The binder covers a mostly flat stretch of β-strands, with a neighbouring loop and a short piece of helix, on a nuclear transport factor 2 family protein from Curtobacterium. This surface mixes hydrophobic side chains with charged ones and exposed backbone.

Target sequence: MTLTMAPDSKVATLTQSAVHGWVERYLLAWRSNERAHIRALFAAEAEYHDGFHDAHWVGRERIVAGWLGRRDWQQGGWTFTWDVLSVSDTYAVIAGVANYRQHGSFGNIWTVHFDRSGRCHRLHIVSEPVSAHPRSES

Starting 65-residue minibinder: MTREEQLRLLRRIMEEADLPPESVERLERMLEEYDPDEKVVFSPDFTAEEVAVFSFVRFLYRRSR

Co-folded model of the target and the binder:
Amino acid sequence: MTLTMAPDSKVATLTQSAVHGWVERYLLAWRSNERAHIRALFAAEAEYHDGFHDAHWVGRERIVAGWLGRRDWQQGGWTFTWDVLSVSDTYAVIAGVANYRQHGSFGNIWTVHFDRSGRCHRLHIVSEPVSAHPRSES
Amino acid sequence: MTREEQLRLLRRIMEEADLPPESVERLERMLEEYDPDEKVVFSPDFTAEEVAVFSFVRFLYRRSR
Repeated sequence: MTLTMAPDSKVATLTQSAVHGWVERYLLAWRSNERAHIRALFAAEAEYHDGFHDAHWVGRERIVAGWLGRRDWQQGGWTFTWDVLSVSDTYAVIAGVANYRQHGSFGNIWTVHFDRSGRCHRLHIVSEPVSAHPRSES
Repeated sequence: MTREEQLRLLRRIMEEADLPPESVERLERMLEEYDPDEKVVFSPDFTAEEVAVFSFVRFLYRRSR
């Protein structure tokens, strides 16, 4: 059976801890740009959509290639601050700010859909330019 | 940020996310009704994209104030 994991999955309900771990592995891959780290995030037929970068990739290997093709945005340094905003049965919403030394700051919202193994099968990123100086919480 | 500015932001983000018309109507109505100081609770029938887009508007609003 070609989908032997799908019908039999015993994957627990998606948790905040599992989502947090996935984002940390995403950040590891972002820092390292190692193919193995990138591949580990995504299901074989995953989709990656980021309209800001005109990225619409179908398939894990296309995602790896596209990811590596965008490495120039990291030049000069970058940071990413983030929170998990919500976790549902099969997806999570993450908000953050990516600060690129050479390109400015961008608010990010990620919709991450997980398969039963805990890999992402669809990632959708929406970005908007923001100021580098966050407003205080008063 | 004024209510009008928040609505323009919502519309820009909904367009970027390519939301269908029923989601656009739903989120615009929600924006008109929400209290900025209140936590938003989404009913279970909201789509992932609706949750994400509205959450993003709130996130950007809070940073811009």

Binder helix 3 lies across the strands, while helix 1 reaches the target's Val126 and Glu128. Each variant is made from, and compared with, the best design so far, called the template. All structures and effects described here are computational predictions, evaluated at the interface rather than measured.

What happens when helix 3 receives p.Val51Met, p.Arg62Met and p.Arg63Trp? Predicted binding is much weaker, and no reliable pose emerges. Val51 only grazes the target and Arg62 has no lasting contact, but Arg63 rests on target Val97 and hydrogen-bonds to the Ser131 backbone. Losing that arginine may matter, though the three substitutions cannot be separated.

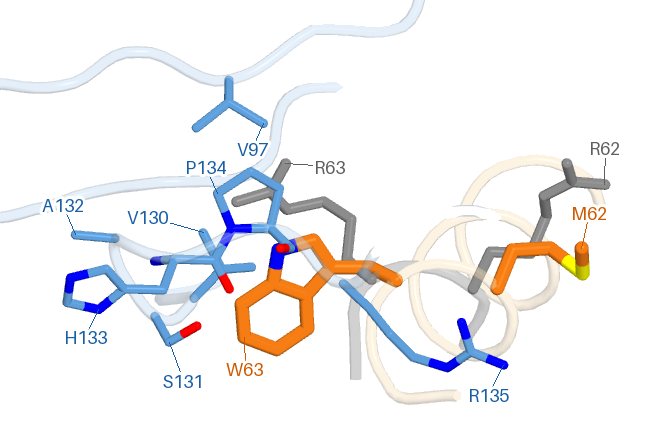
p.Arg63Trp and p.Arg62Met, overlaid on the template pose near target Val97 and Ser131, with old side chains gray, new ones orange and target residues blue. Each close-up shows one of several predicted models, with close polar atoms joined by dashes; the text follows the consensus of the predictions, so the two can differ.

How do p.Val51Thr, p.Leu60Ala and p.Arg63Tyr fare together? They are predicted to be strongly deleterious, leaving the binder's placement uncertain. Alanine offers less surface than Leu60 for packing against target Glu128, and tyrosine lacks arginine's flexible, charged tip; either could contribute.

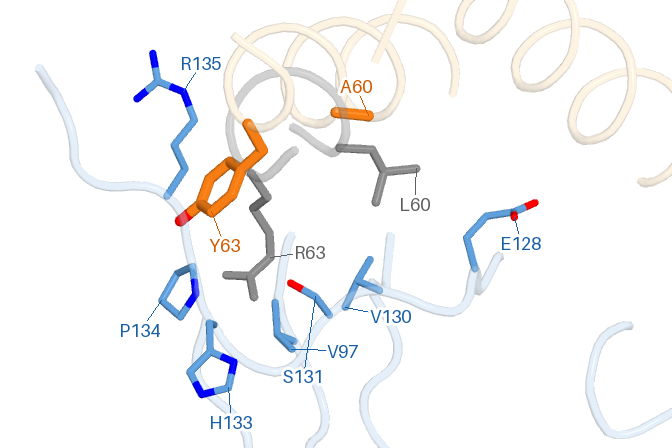
p.Arg63Tyr and p.Leu60Ala, overlaid near target Val97, Glu128 and Ser131.

What does p.Leu9Val do in helix 1? The predicted effect is strongly negative. Neither side chain touches the target consistently, although binder Arg12 stops packing against target Glu128. Valine's lower helix propensity might be involved, but the contacts explain little.

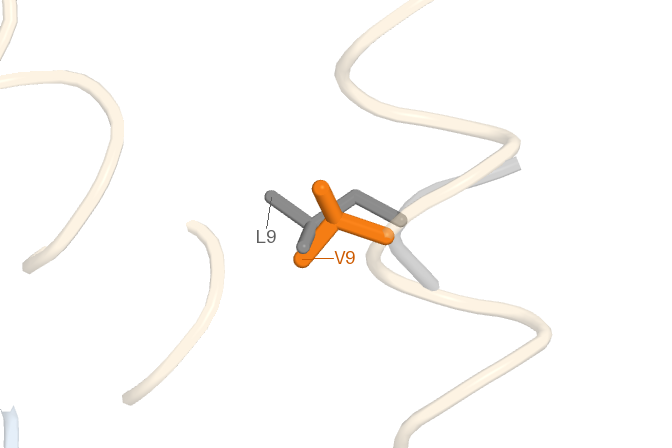
p.Leu9Val, with no target residue close enough to draw.

And p.Ala52Ile in helix 3? Predicted binding is far weaker, with no trustworthy pose. Ala52 sits against target Val93, so a branched side chain probably crowds a spot that suits a methyl group.

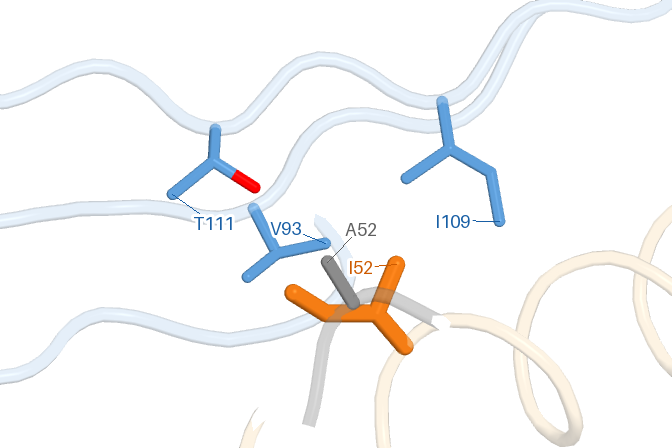
p.Ala52Ile beside target Val93, Ile109 and Thr111.

What follows from p.Ile13Ala in helix 1? Predicted binding is much stronger, and this variant becomes the template. Ile13 packs against target Glu128, whereas Ala13 merely brushes Val126. Binder Glu16 leaves the like-charged Glu128, packs against target Gly51 and Phe52, and hydrogen-bonds to the Phe52 backbone. Binder Arg12 loses its packing on Glu128 but keeps the salt bridge. Removing bulk apparently lets helix 1 settle differently.

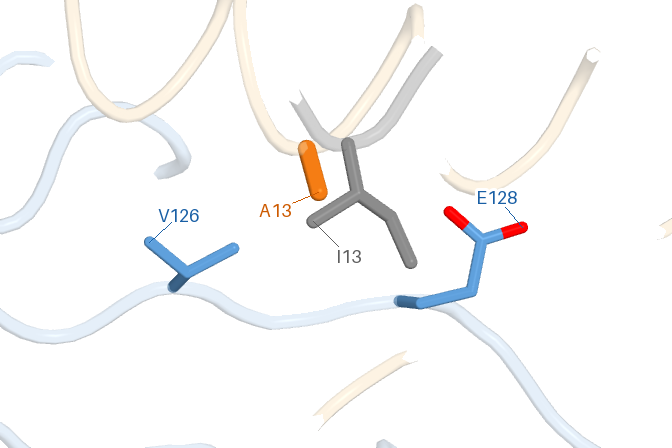
p.Ile13Ala beside target Val126 and Glu128.

How does the template respond to p.Leu9Tyr, p.Arg12Gln and p.Val51Pro? The combination is predicted to be highly deleterious, and no pose is dependable. Leu9 now packs against target Glu128, where tyrosine adds bulk; glutamine cannot supply Arg12's salt bridge; and proline may distort helix 3.

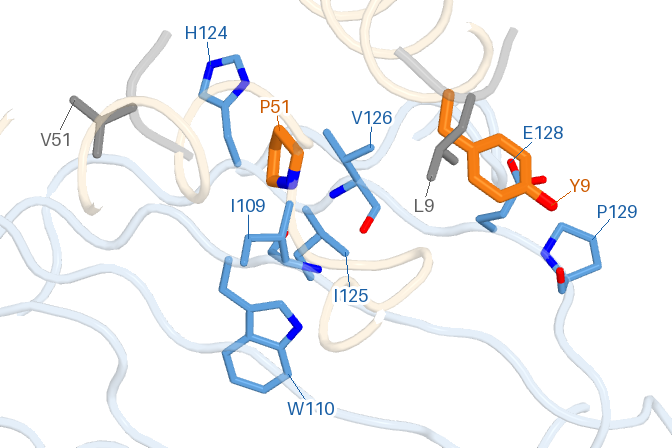
p.Val51Pro and p.Leu9Tyr, overlaid near target Ile109, Val126 and Glu128.

What about p.Glu49Asp, p.Phe56Ile and p.Arg63Glu, all in helix 3? The predicted effect is very negative, and the binder sits differently. Glu49 hydrogen-bonds to target His113 and pairs with Arg122, but the shorter aspartate holds neither. Phe56 spreads over the target's Gly107 to Ile109 and Val126 to Glu128, while isoleucine meets Leu85 and Ile109. Glu63 touches target Thr81 and Val97 without the Ser131 bond. Several anchors go at once, so none can be singled out.

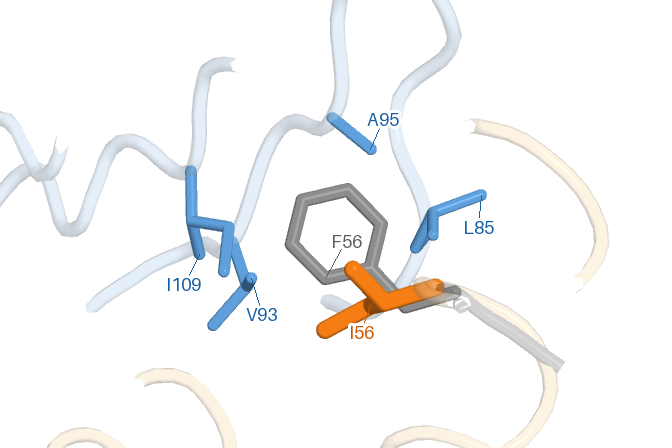
p.Phe56Ile near target Leu85 and Ile109, with the old binder laid onto the new pose.

What comes of p.Arg12Gly, p.Glu49Tyr and p.Phe56His? Predicted binding is greatly weakened, without a credible pose. The charges that pair with target Glu128 and Arg122 both disappear, and a smaller, polar ring probably covers target Ile109 and Val126 less well than phenylalanine.

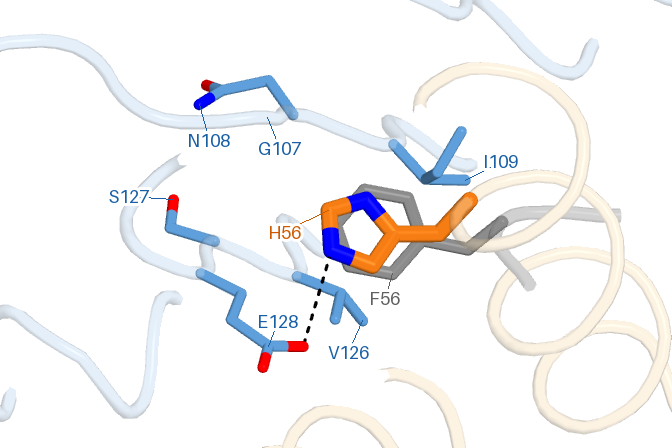
p.Phe56His among target Gly107, Ile109, Val126 and Glu128.

How do p.Val51Met, p.Leu60Thr and p.Arg63Lys compare with the template? They are predicted to be strongly deleterious, and the pose shifts. Met51 finds no stable partner, Thr60 touches target Val97 instead of Glu128 and Val130, and Lys63 meets Thr81 and Val97 but loses Val130 and the Ser131 bond. The end of helix 3 seems to lose its hold on the loop.

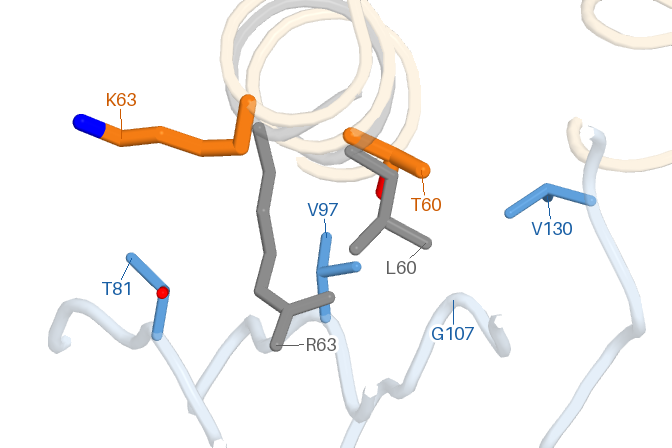
p.Arg63Lys and p.Leu60Thr near target Thr81, Val97 and Val130, with the old binder laid onto the new pose.

What is the effect of p.Ala48Pro? It is predicted to be neutral, so the template stays. Proline keeps alanine's contact with target Tyr91 and adds His113. It is probably tolerated because this position lies at the start of helix 3, where its missing backbone NH costs little.

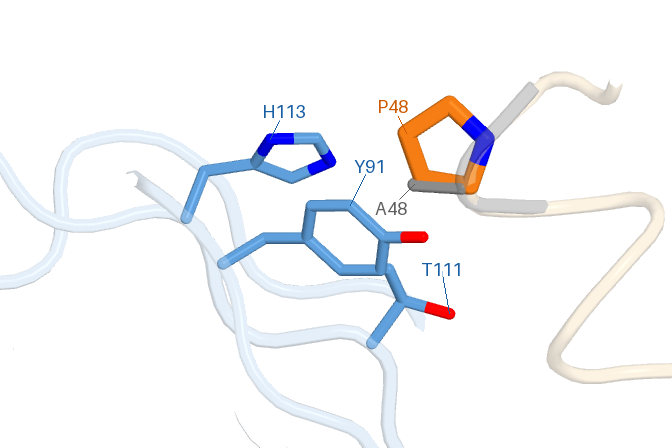
p.Ala48Pro beside target Tyr91, Thr111 and His113.

What does p.Met14Gln bring to helix 1? Predicted binding is much weaker, though neither residue makes steady target contact. Binder Arg12 gains a hydrogen bond to the target's Ser127 backbone, while Glu16 loses that bond and its Phe52 packing, and Glu49 releases target His113. Methionine may support the binder's own core, making the effect indirect.

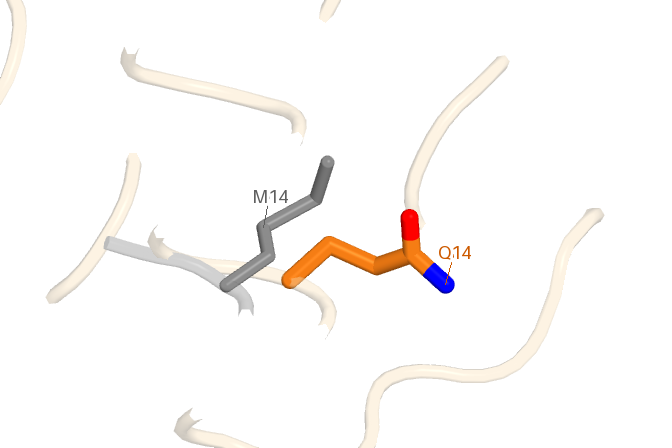
p.Met14Gln, with no target residue within drawing range.

What results from p.Leu9Asn, p.Ala48Tyr and p.Ala52Val? The predicted effect is sharply negative, and the pose is unresolved. Asparagine replaces hydrophobic packing on target Glu128, while the alanines facing target Tyr91 and Val93 both grow. Crowding would fit the p.Ala52Ile result, but is not isolated here.

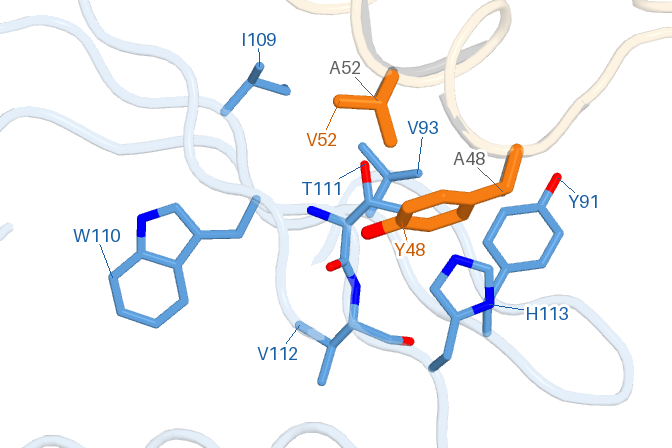
p.Ala48Tyr and p.Ala52Val, overlaid near target Tyr91, Val93 and His113.

How does p.Arg63Lys behave alone? Predicted binding is weaker. Arginine packs against target Val97 and Val130 and bonds to the Ser131 backbone, whereas lysine only skims Val97. Since both are positive, arginine's reach and guanidinium group seem to count beyond charge.

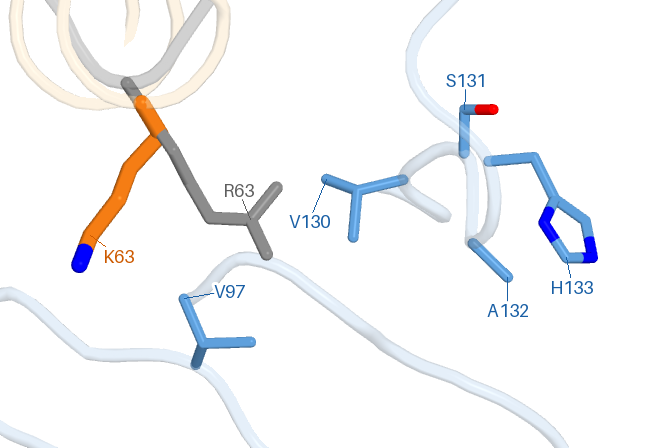
p.Arg63Lys near target Val97, Val130 and Ser131.

What do p.Leu9His, p.Val51Tyr and p.Phe56Lys produce? They are predicted to be severely deleterious, with no convincing placement. Rings replace the aliphatic residues near target Glu128 and Tyr91, and lysine puts a charge where Phe56 covers Ile109 and Val126. Burying that charge is one plausible cost.

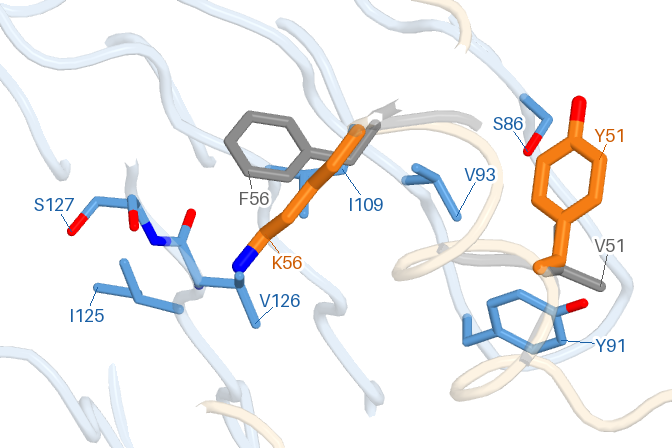
p.Phe56Lys and p.Val51Tyr, overlaid near target Tyr91, Ile109 and Val126.

What about p.Glu16Asp in helix 1? Predicted binding is essentially unchanged, and the template is retained. Aspartate keeps target Val126 and gains a backbone hydrogen bond with His124, but gives up Gly51, Phe52 and Ser127; binder Glu49 also loses target Arg122. Escaping the like charge of target Asp50, which lies near Glu16, may offset these losses.

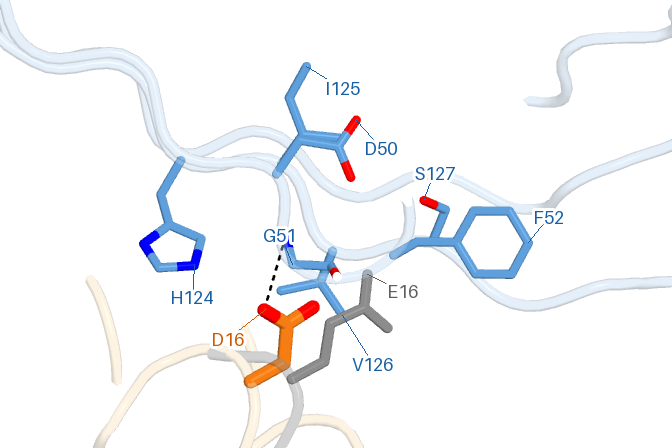
p.Glu16Asp near target Asp50, Phe52, His124 and Val126.

How does p.Leu9Lys perform? The predicted effect is negative. Lysine still packs against target Glu128 and adds a salt bridge to it, while binder Leu60 loses target Val130. With binder Arg12 already pairing with Glu128, a second positive charge may not repay the loss of a hydrophobic side chain.

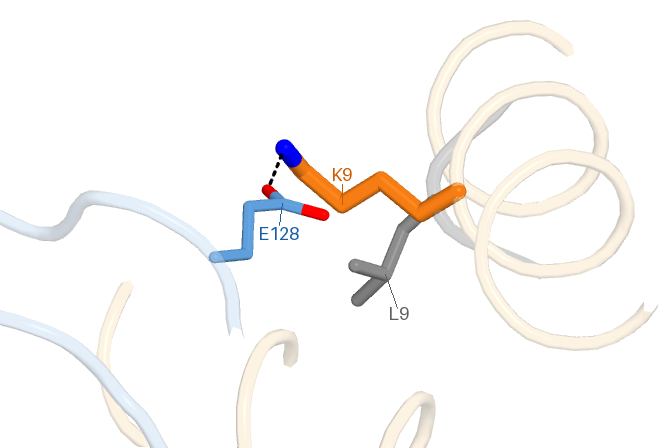
p.Leu9Lys beside target Glu128.

What happens with p.Glu49Gly, p.Phe56Tyr and p.Arg63Gly? Predicted binding is far weaker, and no pose is well supported. The glycines remove side chains reaching target His113, Arg122 and Ser131 and may loosen helix 3, so the cost of tyrosine's added hydroxyl remains unknown.

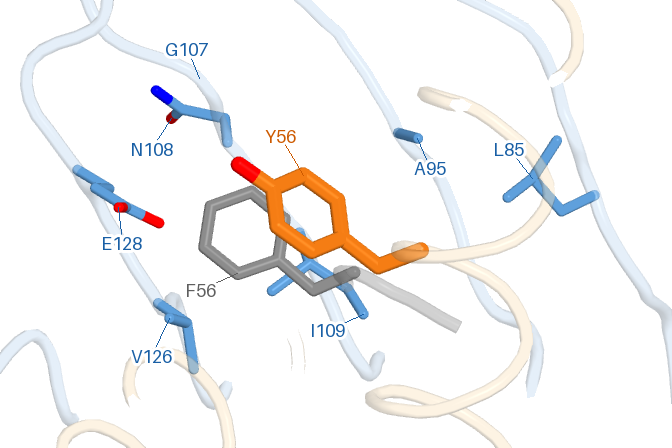
p.Phe56Tyr among target Gly107, Ile109 and Val126.

How do p.Leu9Val, p.Glu16Gln and p.Arg62Leu act together? They are predicted to be beneficial, and all three enter the template. Val9 keeps the packing on target Glu128, and Leu62, like arginine, has no lasting contact. Gln16 retains target Gly51, Phe52, Val126 and the Ser127 backbone bond, without a like charge beside Asp50, though the Phe52 bond goes, as does binder Leu60's contact with target Val130. Charge relief is plausible but not isolated. p.Leu9Val alone is predicted to be deleterious in the starting design, so context seems to matter.

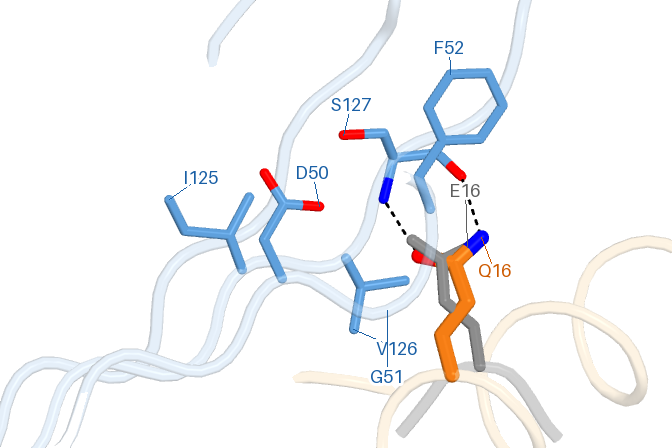
p.Glu16Gln near target Asp50, Gly51, Phe52 and Ser127.

This variant is the best overall. It carries p.Leu9Val, p.Ile13Ala, p.Glu16Gln and p.Arg62Leu, its interface is confidently modelled, and its predicted binding is much stronger than the starting design's.

Final sequence: MTREEQLRVLRRAMEQADLPPESVERLERMLEEYDPDEKVVFSPDFTAEEVAVFSFVRFLYLRSR

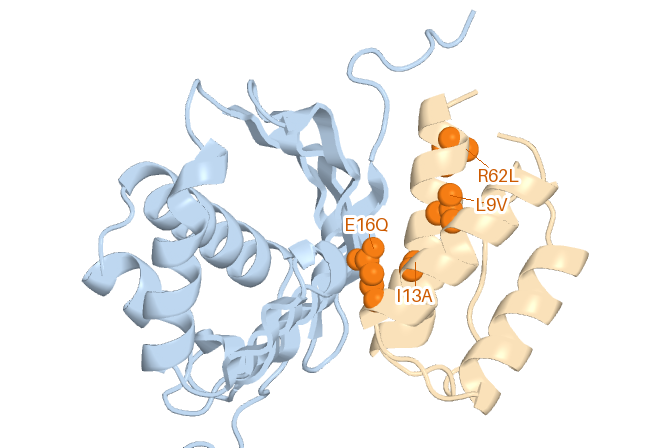
The final complex, with the target pale blue, the binder pale orange and the substituted side chains as orange spheres.

On helix 3, the predictions favor a hydrophobic face: Phe56 over target Ile109 and Val126, Phe59 over Ala95 to Val97, and Leu60 against Glu128. Small Ala52 suits target Val93, and alanine or proline at 48 suits Tyr91. Glu49 reaches target His113 at one end, and Arg63 holds Val97, Val130, Pro134 and the Ser131 backbone at the other. Support for Glu49, Phe56 and Leu60 comes from contacts and combined substitutions, and for Phe59 from contacts alone.

On helix 1, they favor an aliphatic residue at 9 and Arg12 beside target Glu128, alanine at 13, Met14 kept in place, and a polar residue at 16, neutral glutamine in the best design, near target Phe52 and Ser127. They disfavor bulk at 13 or 52, glutamine at 14, and lysine at 9 or 63.